# Reshaping a minibinder against a Methyloversatilis lipoprotein

A leucine on a strand of the target, a putative lipoprotein from an unclassified Methyloversatilis, offers its greasy side chain to several binder residues at once. Other nonpolar residues surround it, and a loop carrying two glutamates borders the patch.

Target sequence: MKKLLCLLFSVLALAACSPMKPTPAGQWDYQVLETPEGDVTGTLTITGPNADPKSFSVLMKANGSELAMDRFTFDSETNKIDGEFIYSGMKVKVDAKQHESGDEITGAMWVSGLDFPFKATRKK

Starting binder, 84 residues: SILYRMIRELLAFVIAVLRIVERRIREERDGRRRAMLKRFRGILIYMRAELRRMLRDPGDVEEALRVLDFYRRSVEYMVAKLQQ

Here is the predicted structure of the unmutated complex.
């Protein structure tokens, strides 16, 4: 009886650590459409949350290059994403939303008042 | 100054391409291509307004040069798409 109860507590403790609501953490395929260089594709590695529970670390990869975002926030109540990085001396702002499924992010990247459609799909 | 000349030349280019885009919108029958053309028109209208503002007050020279380079590359992309 005591051994069975200890086993039950161990199983419950392991299961209780699983988050139920999807966050942006994970691996993604992304694209940015109709930039001056055409359609840009690559991957995102999103880790977190950080010390601030809305803040995540993002590593963007494209064509063998890597770039860390300066800021990436996710609001779990609205699924809104707000991000920022520097590319070629220009500030790029990310204004996007994670879908309720947790498997898609859509929105735009903004550079000097111009918007470029942004889409990311979670890697399987 | 050289900066003002660059702004005026890009403005003239933007206006010329905007006229082409507006004509193509009236002729285009494919929904996806019409949507692309309308997006181009919106971007070009925004650029025209910004370049006119910059002629009045270009602000920081380095920032202005970066914006002009970015806008020029964006317009060149649109011209390439119009030729497809």
């Amino acid at each position: 009886m005591k051994k069975l109860l200890c086993l039950l507590f161990s199983v419950l403790a392991l299961a209780a650590c699983s988050p139920m609501k999807p966050t942006p953490a994970g691996q993604w395929d992304y694209q940015v459409l109709e930039t001056p260089e055409g359609d840009v594709t690559g991957t995102l590695t999103i880790t977190g949350p950080n010390a601030d529970p809305k803040s995540f670390s993002v590593l963007m990869k494209a064509n063998g290059s890597e770039l860390a975002m300066d800021r990436f926030t996710f609001d779990s109540e609205t699924n809104k994403i707000d991000g920022e990085f520097i590319y070629s001396g220009m500030k790029v702002k990310v204004d996007a939303k994670q879908h309720e499924s947790g498997d898609e992010i859509t929105g735009a990247m903004w550079v000097s008042g111009l918007d470029f459609p942004f889409k990311a799909t979670r890697k399987k | 100054s050289i900066l003002y000349r660059m702004i005026r030349e890009l403005l003239a280019f933007v206006i010329a391409v905007l006229r082409i885009v507006e004509r193509r919108i009236r002729e285009e029958r494919d929904g996806r291509r019409r949507a692309m053309l309308k997006r181009f028109r919106g971007i070009l209208i925004y650029m025209r307004a910004e370049l006119r503002r910059m002629l009045r007050d270009p602000g920081d020279v380095e920032e202005a040069l970066r914006v002009l380079d970015f806008y020029r590359r964006s317009v060149e992309y649109m011209v390439a798409k119009l030729q497809q």

The binder's second helix brings Ile43 and Tyr46 to that leucine, Leu114, and pairs Arg39 with target Glu34. Its third helix lays Phe70 and Tyr71 on the nonpolar patch, while Arg73 and Tyr77 meet the acidic loop.

All structures and binding outcomes here are computed, and none is measured. Each step alters the parent sequence, meaning the best design so far, and is compared with it.

## 1. M36R and V67T

In the binder, Met36 only grazes target Glu34, as Val67 does target Ser112. With both replaced, predicted binding is much stronger, and the variant becomes the parent sequence.

Arg36 forms a salt bridge with Glu34, which also gains a hydrogen bond from binder Tyr77, while Thr67 stays marginal. Better pairing with the glutamate may contribute, but neither change is tested alone.

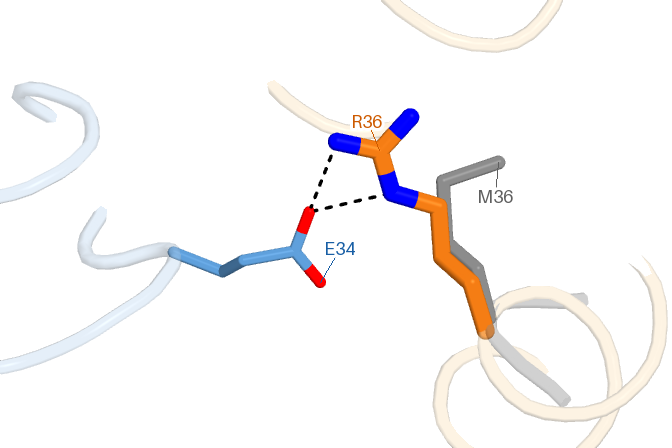
M36R beside target Glu34, with the old side chain gray, the new one orange and target residues blue. Dashes in these pictures mark polar contacts in a single prediction; a bond that most other predictions lack is treated as absent in the text.

## 2. I43V and Y71H

Binder Ile43 and Tyr71 both rest on target Leu114, and the tyrosine also hydrogen-bonds to the backbone of target Ser112. Predicted binding is greatly reduced, so the parent sequence stays.

The variant cannot be placed reliably on the target, leaving its contacts unknown. Shrinking both side chains plausibly uncovers the leucine.

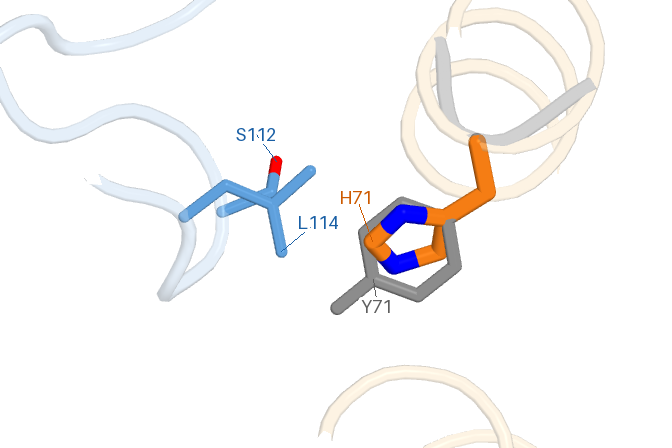
Y71H near target Ser112 and Leu114, with the variant laid onto the parent's pose.

## 3. S74T

Ser74, on the binder's third helix, brushes target Pro36 and Leu114. Threonine here improves predicted binding and is carried forward.

Thr74 now sits against Leu114. Its extra methyl group probably fills a small gap while preserving the hydroxyl.

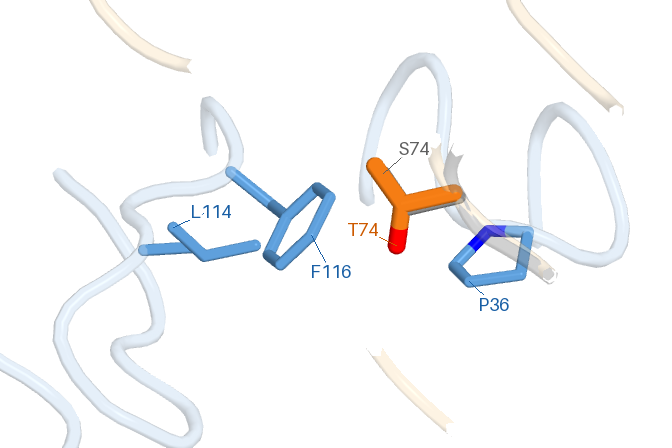
S74T among target Pro36, Leu114 and Phe116.

## 4. R39K and R66S

Binder Arg39 makes a salt bridge to target Glu34, hydrogen-bonds to the Asp115 backbone and touches Pro117. Binder Arg66 lies against target Gly89 and Met90. Predicted binding is far weaker, and both changes are dropped.

Neither new residue keeps a stable contact. Lysine preserves the charge but lacks arginine's reach and broad hydrogen-bonding head, and serine is much shorter. Either loss could be responsible.

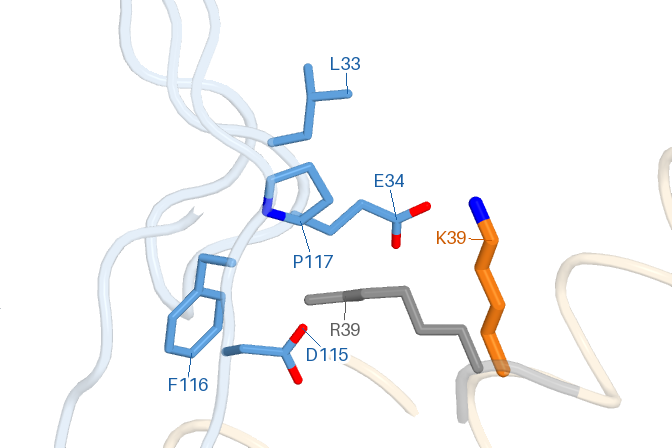
R39K with target Leu33, Glu34, Asp115, Phe116 and Pro117.

## 5. R34K and I43R

On the binder's second helix, Arg34 has no lasting target contact, while Ile43 leans on target Leu114. Predicted binding is stronger, and both changes enter the parent sequence.

Lys34 stays off the interface, making Arg43 the likelier contributor. It keeps Leu114, adds target Phe116, pairs with Glu34 and hydrogen-bonds to the Asp115 backbone, taking over bonds that binder Arg36 and Arg39 lose. A nonpolar stem with a polar tip seems to suit this border between patch and loop.

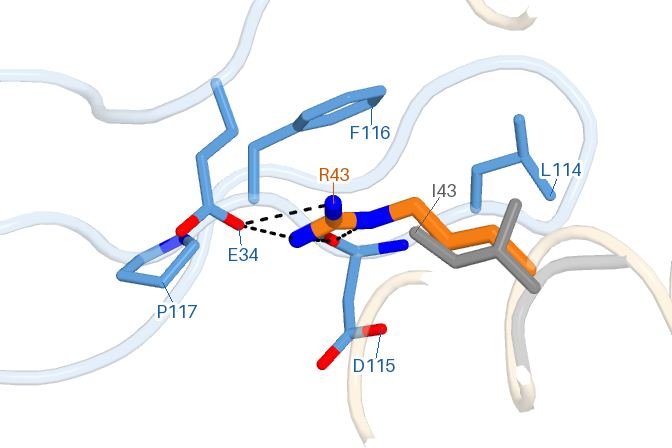
I43R with target Glu34, Leu114, Asp115, Phe116 and Pro117.

## 6. F40Y and F70M

Binder Phe40 touches target Glu34, while Phe70 nestles among target Pro36, Met90, Val111, Leu114 and Phe116. The pair sharply reduces predicted binding and is discarded.

Met70 keeps four of those partners but loses Pro36, and Tyr40 only skims Glu34. A flexible chain may fill the patch less well than a flat ring, though the added hydroxyl at position 40 could also be costly.

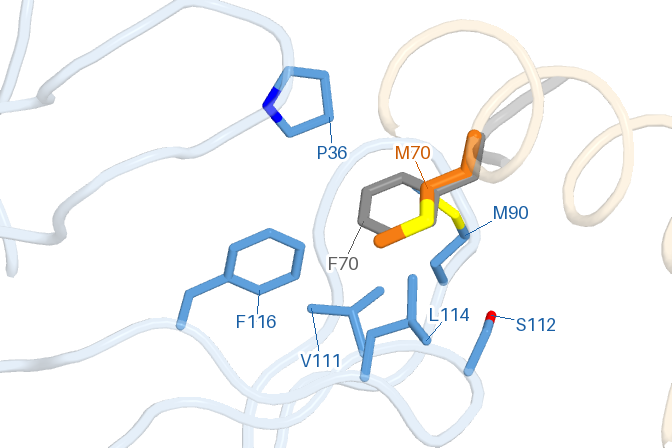
F70M among target Pro36, Met90, Val111, Ser112, Leu114 and Phe116.

## 7. F70A and Y71W

These changes replace neighboring binder rings: Phe70 on the nonpolar patch, and Tyr71 on target Ser112 and Leu114. Predicted binding is much weaker, leaving the parent sequence in place.

No dependable model of the complex emerges. On chemical grounds, alanine would leave a cavity, and tryptophan is bulkier than tyrosine and lacks its hydroxyl.

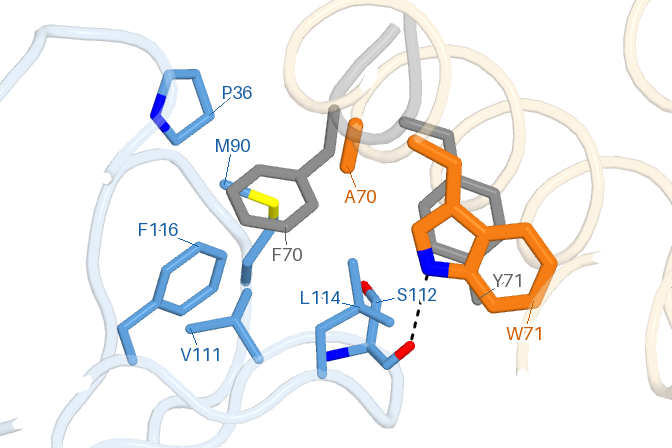
F70A and Y71W with target Pro36, Met90, Val111, Ser112, Leu114 and Phe116.

## 8. T67H and T74N

Binder Thr67 scarcely reaches target Ser112, and Thr74 now rests on target Phe116. The result is a large reduction in predicted binding, and neither change is kept.

His67 gains a hydrogen bond to Ser112, and Asn74 meets target Pro36 and Leu114, while binder Phe40 and Arg43 lose packing against Glu34. Burying a polar amide among nonpolar groups may cost more than the new contacts return.

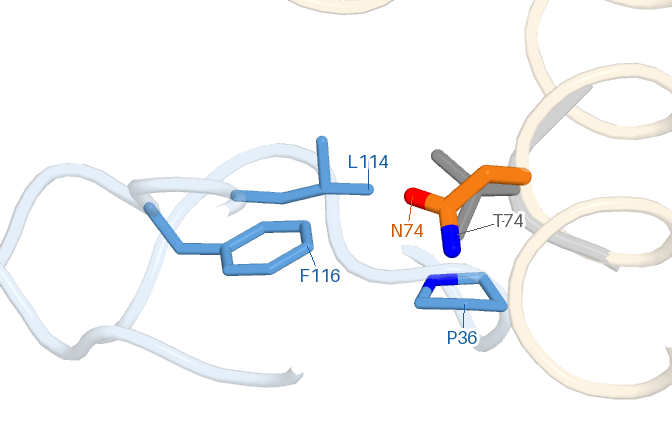
T74N among target Pro36, Leu114 and Phe116.

## 9. R73I

Binder Arg73 lies along target Pro36 and forms a salt bridge with Glu37. With isoleucine, predicted binding is weaker, so arginine stays.

Ile73 still touches Pro36 but cannot pair with the glutamate. The missing charge is the simplest explanation, although packing also loosens at binder positions 40, 43 and 74.

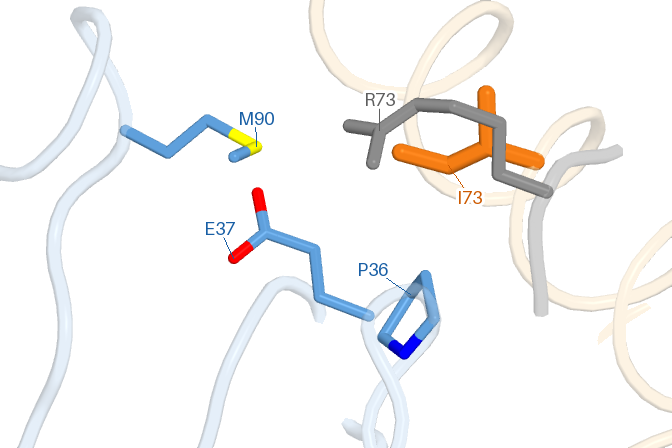
R73I beside target Pro36, Glu37 and Met90.

## 10. F40H

The ring of binder Phe40 sits against target Glu34. Histidine leaves predicted binding essentially unchanged, and the parent sequence is retained.

His40 makes the same contact, suggesting that a smaller, more polar ring can serve. Binder Arg73 loses its salt bridge to target Glu37 without evident cost, so that bond alone may not explain step 9.

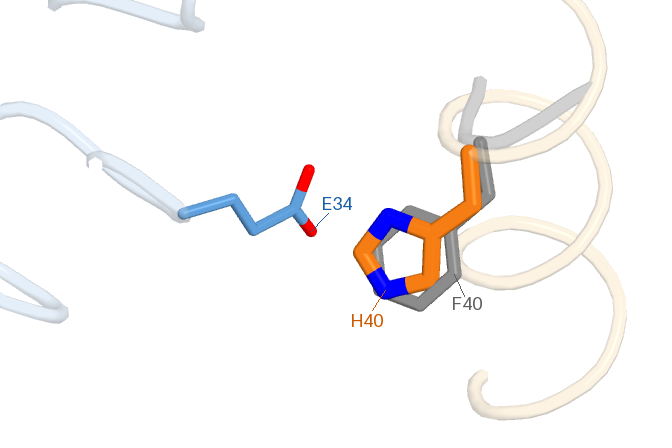
F40H beside target Glu34.

## 11. R43Q and A49S

Binder Arg43 engages target Glu34, Leu114, Asp115 and Phe116, whereas Ala49 has no regular partner on the target. Predicted binding is about the same, and the changes are not adopted.

Gln43 retains Leu114 and the hydrogen bond to the Asp115 backbone, while binder Arg36 resumes its salt bridge with Glu34. Charge at position 43 appears dispensable when a neighbor can supply it.

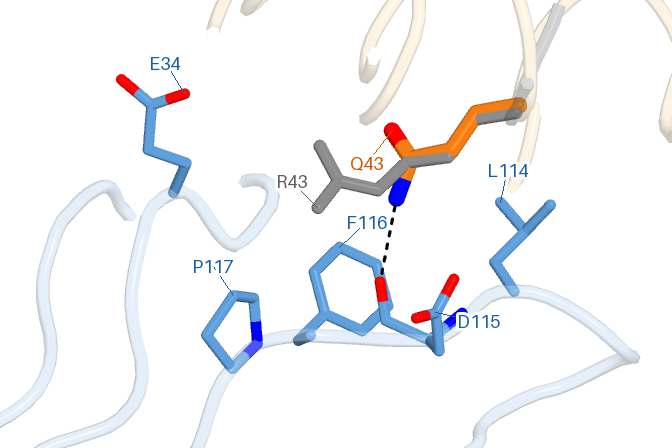
R43Q with target Glu34, Leu114, Asp115, Phe116 and Pro117.

## 12. R36Y and R39L

Binder Arg36 touches target Glu34, while Arg39 forms a salt bridge with it and contacts Pro117. Replacing both leaves predicted binding roughly unchanged, and the parent sequence stands.

Leu39 lies against Glu34 and Pro117, and Tyr36 makes only glancing contact. Binder Arg43 trades its salt bridge for a hydrogen bond to the Glu34 backbone, and Tyr77 also bonds to that residue. Packing and hydrogen bonds can apparently stand in for charge pairing here.

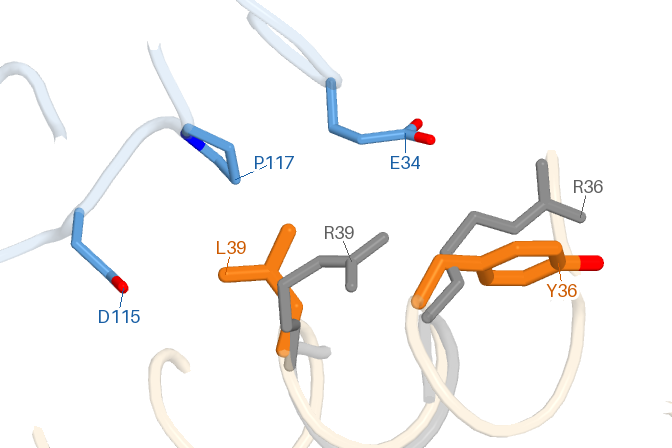
R39L and R36Y with target Glu34, Asp115 and Pro117.

## 13. R66N and F70I

Binder Arg66 rests on target Gly89, near the five nonpolar target residues that cradle Phe70. This variant has far weaker predicted binding and is set aside.

Ile70 reaches only target Met90, and Asn66 just brushes Gly89 and Met90. Hydrophobicity alone seems insufficient at position 70, where a short, branched side chain covers little of the patch, though losing Arg66 may matter too.

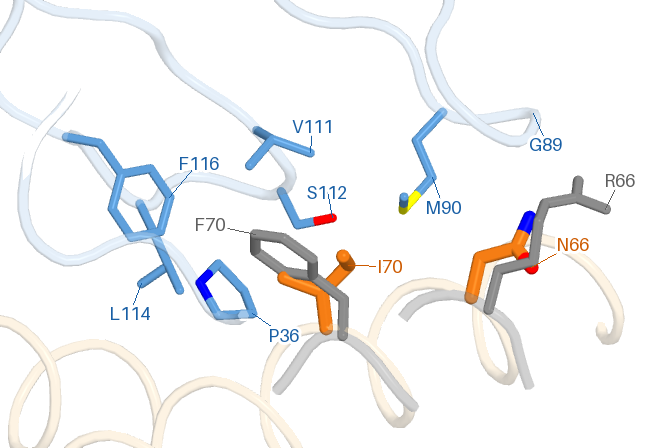
F70I and R66N with target Pro36, Gly89, Met90, Val111, Ser112, Leu114 and Phe116.

## 14. F70W and Y77R

Binder Phe70 spans the patch, and Tyr77 lies against Glu34 and Gly38 in the target's acidic loop. Predicted binding is reduced, so both original residues remain.

Trp70 keeps most partners but loses target Leu114, and Arg77 exchanges the tyrosine's packing for a hydrogen bond to the target's Pro36 backbone. The larger ring may fit less snugly, or the loop may prefer an aromatic neighbor.

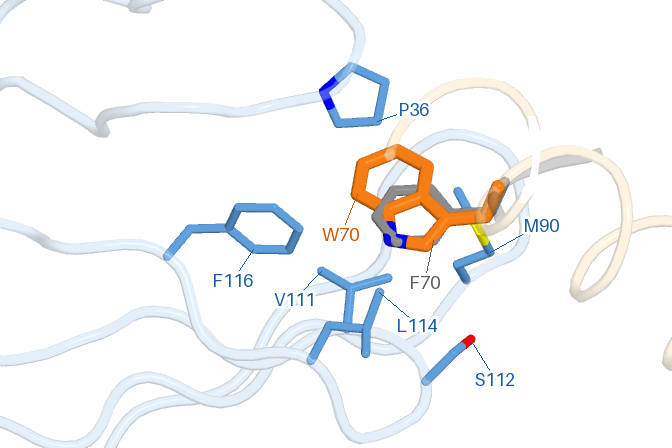
F70W among target Pro36, Met90, Val111, Ser112, Leu114 and Phe116.

## 15. R36N and R73Y

Both binder arginines face the target's acidic loop, Arg36 at Glu34 and Arg73 at Pro36 and Glu37. Their replacement greatly weakens predicted binding and is not carried forward.

Asn36 hardly reaches Glu34, and Tyr73 keeps Pro36 without the salt bridge. Binder Arg43 also loses packing against target Glu34 and Leu114. Less positive charge near the loop and a looser fit probably act together.

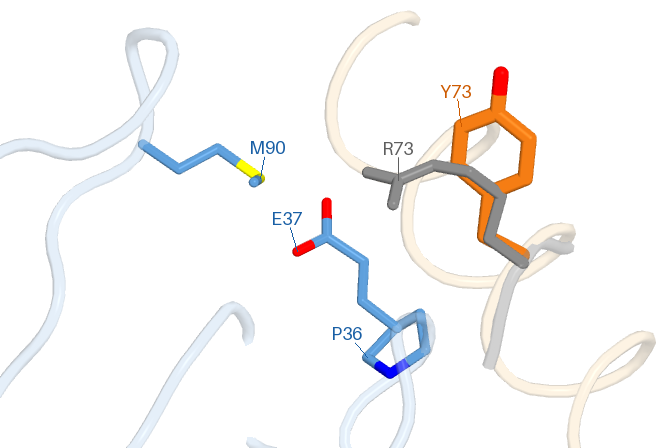
R73Y beside target Pro36, Glu37 and Met90.

## 16. F40K and Y77F

Binder Phe40 and Tyr77 both contact target Glu34, and the tyrosine also meets Gly38. Predicted binding is much reduced, and the parent sequence is kept.

Lys40 finds no stable partner despite its complementary charge. Phe77 still covers the loop, but binder Phe70 loses target Leu114. The cause could be the missing ring at position 40, the missing hydroxyl at 77, or both.

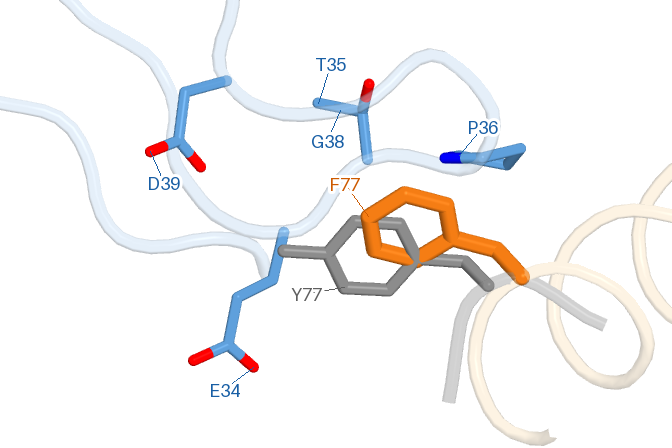
Y77F along target Glu34, Thr35, Pro36, Gly38 and Asp39.

## What this target wants from a binder

The best design comes from step 5 and carries R34K, M36R, I43R, V67T and S74T. Its predicted binding is much stronger than the starting binder's, and its interface is modelled with confidence.

Final sequence: SILYRMIRELLAFVIAVLRIVERRIREERDGRRKARLKRFRGRLIYMRAELRRMLRDPGDVEEALRTLDFYRRTVEYMVAKLQQ

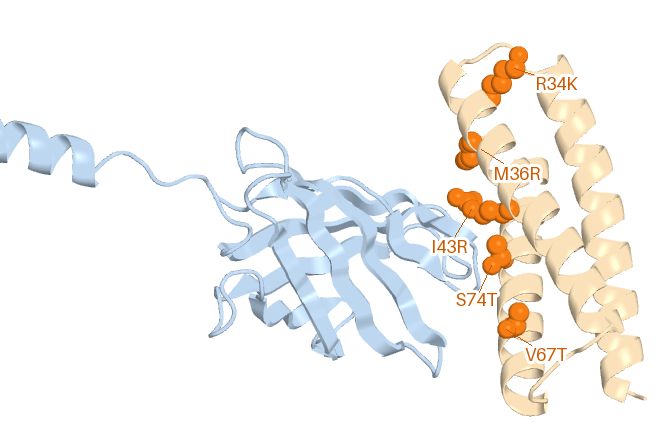
The whole final complex, with the target pale blue, the binder pale orange and side chains that differ from the start as orange spheres.

The predictions favor an aromatic center on the binder's third helix, with Phe70 across the nonpolar patch and Tyr71 at target Ser112 and Leu114. Every variant replacing either fares worse, although each carries a second change. Beside them, position 74 prefers threonine to serine, the only gain traced to a single change.

On the binder's second helix, position 43 favors a long side chain with a polar tip, arginine or glutamine, that covers target Leu114 and reaches the Asp115 backbone. Target Glu34 accepts several arrangements of partners, and with Arg43 present, binder positions 36 and 39 tolerate tyrosine and leucine.

Around the binder's rim, the predictions favor keeping arginine at 66 and 73, tyrosine at 77, and phenylalanine or histidine at 40. They argue against shrinking or enlarging the central rings, placing a polar amide at 74, and assuming that an added charge or hydrogen bond will make up for lost packing.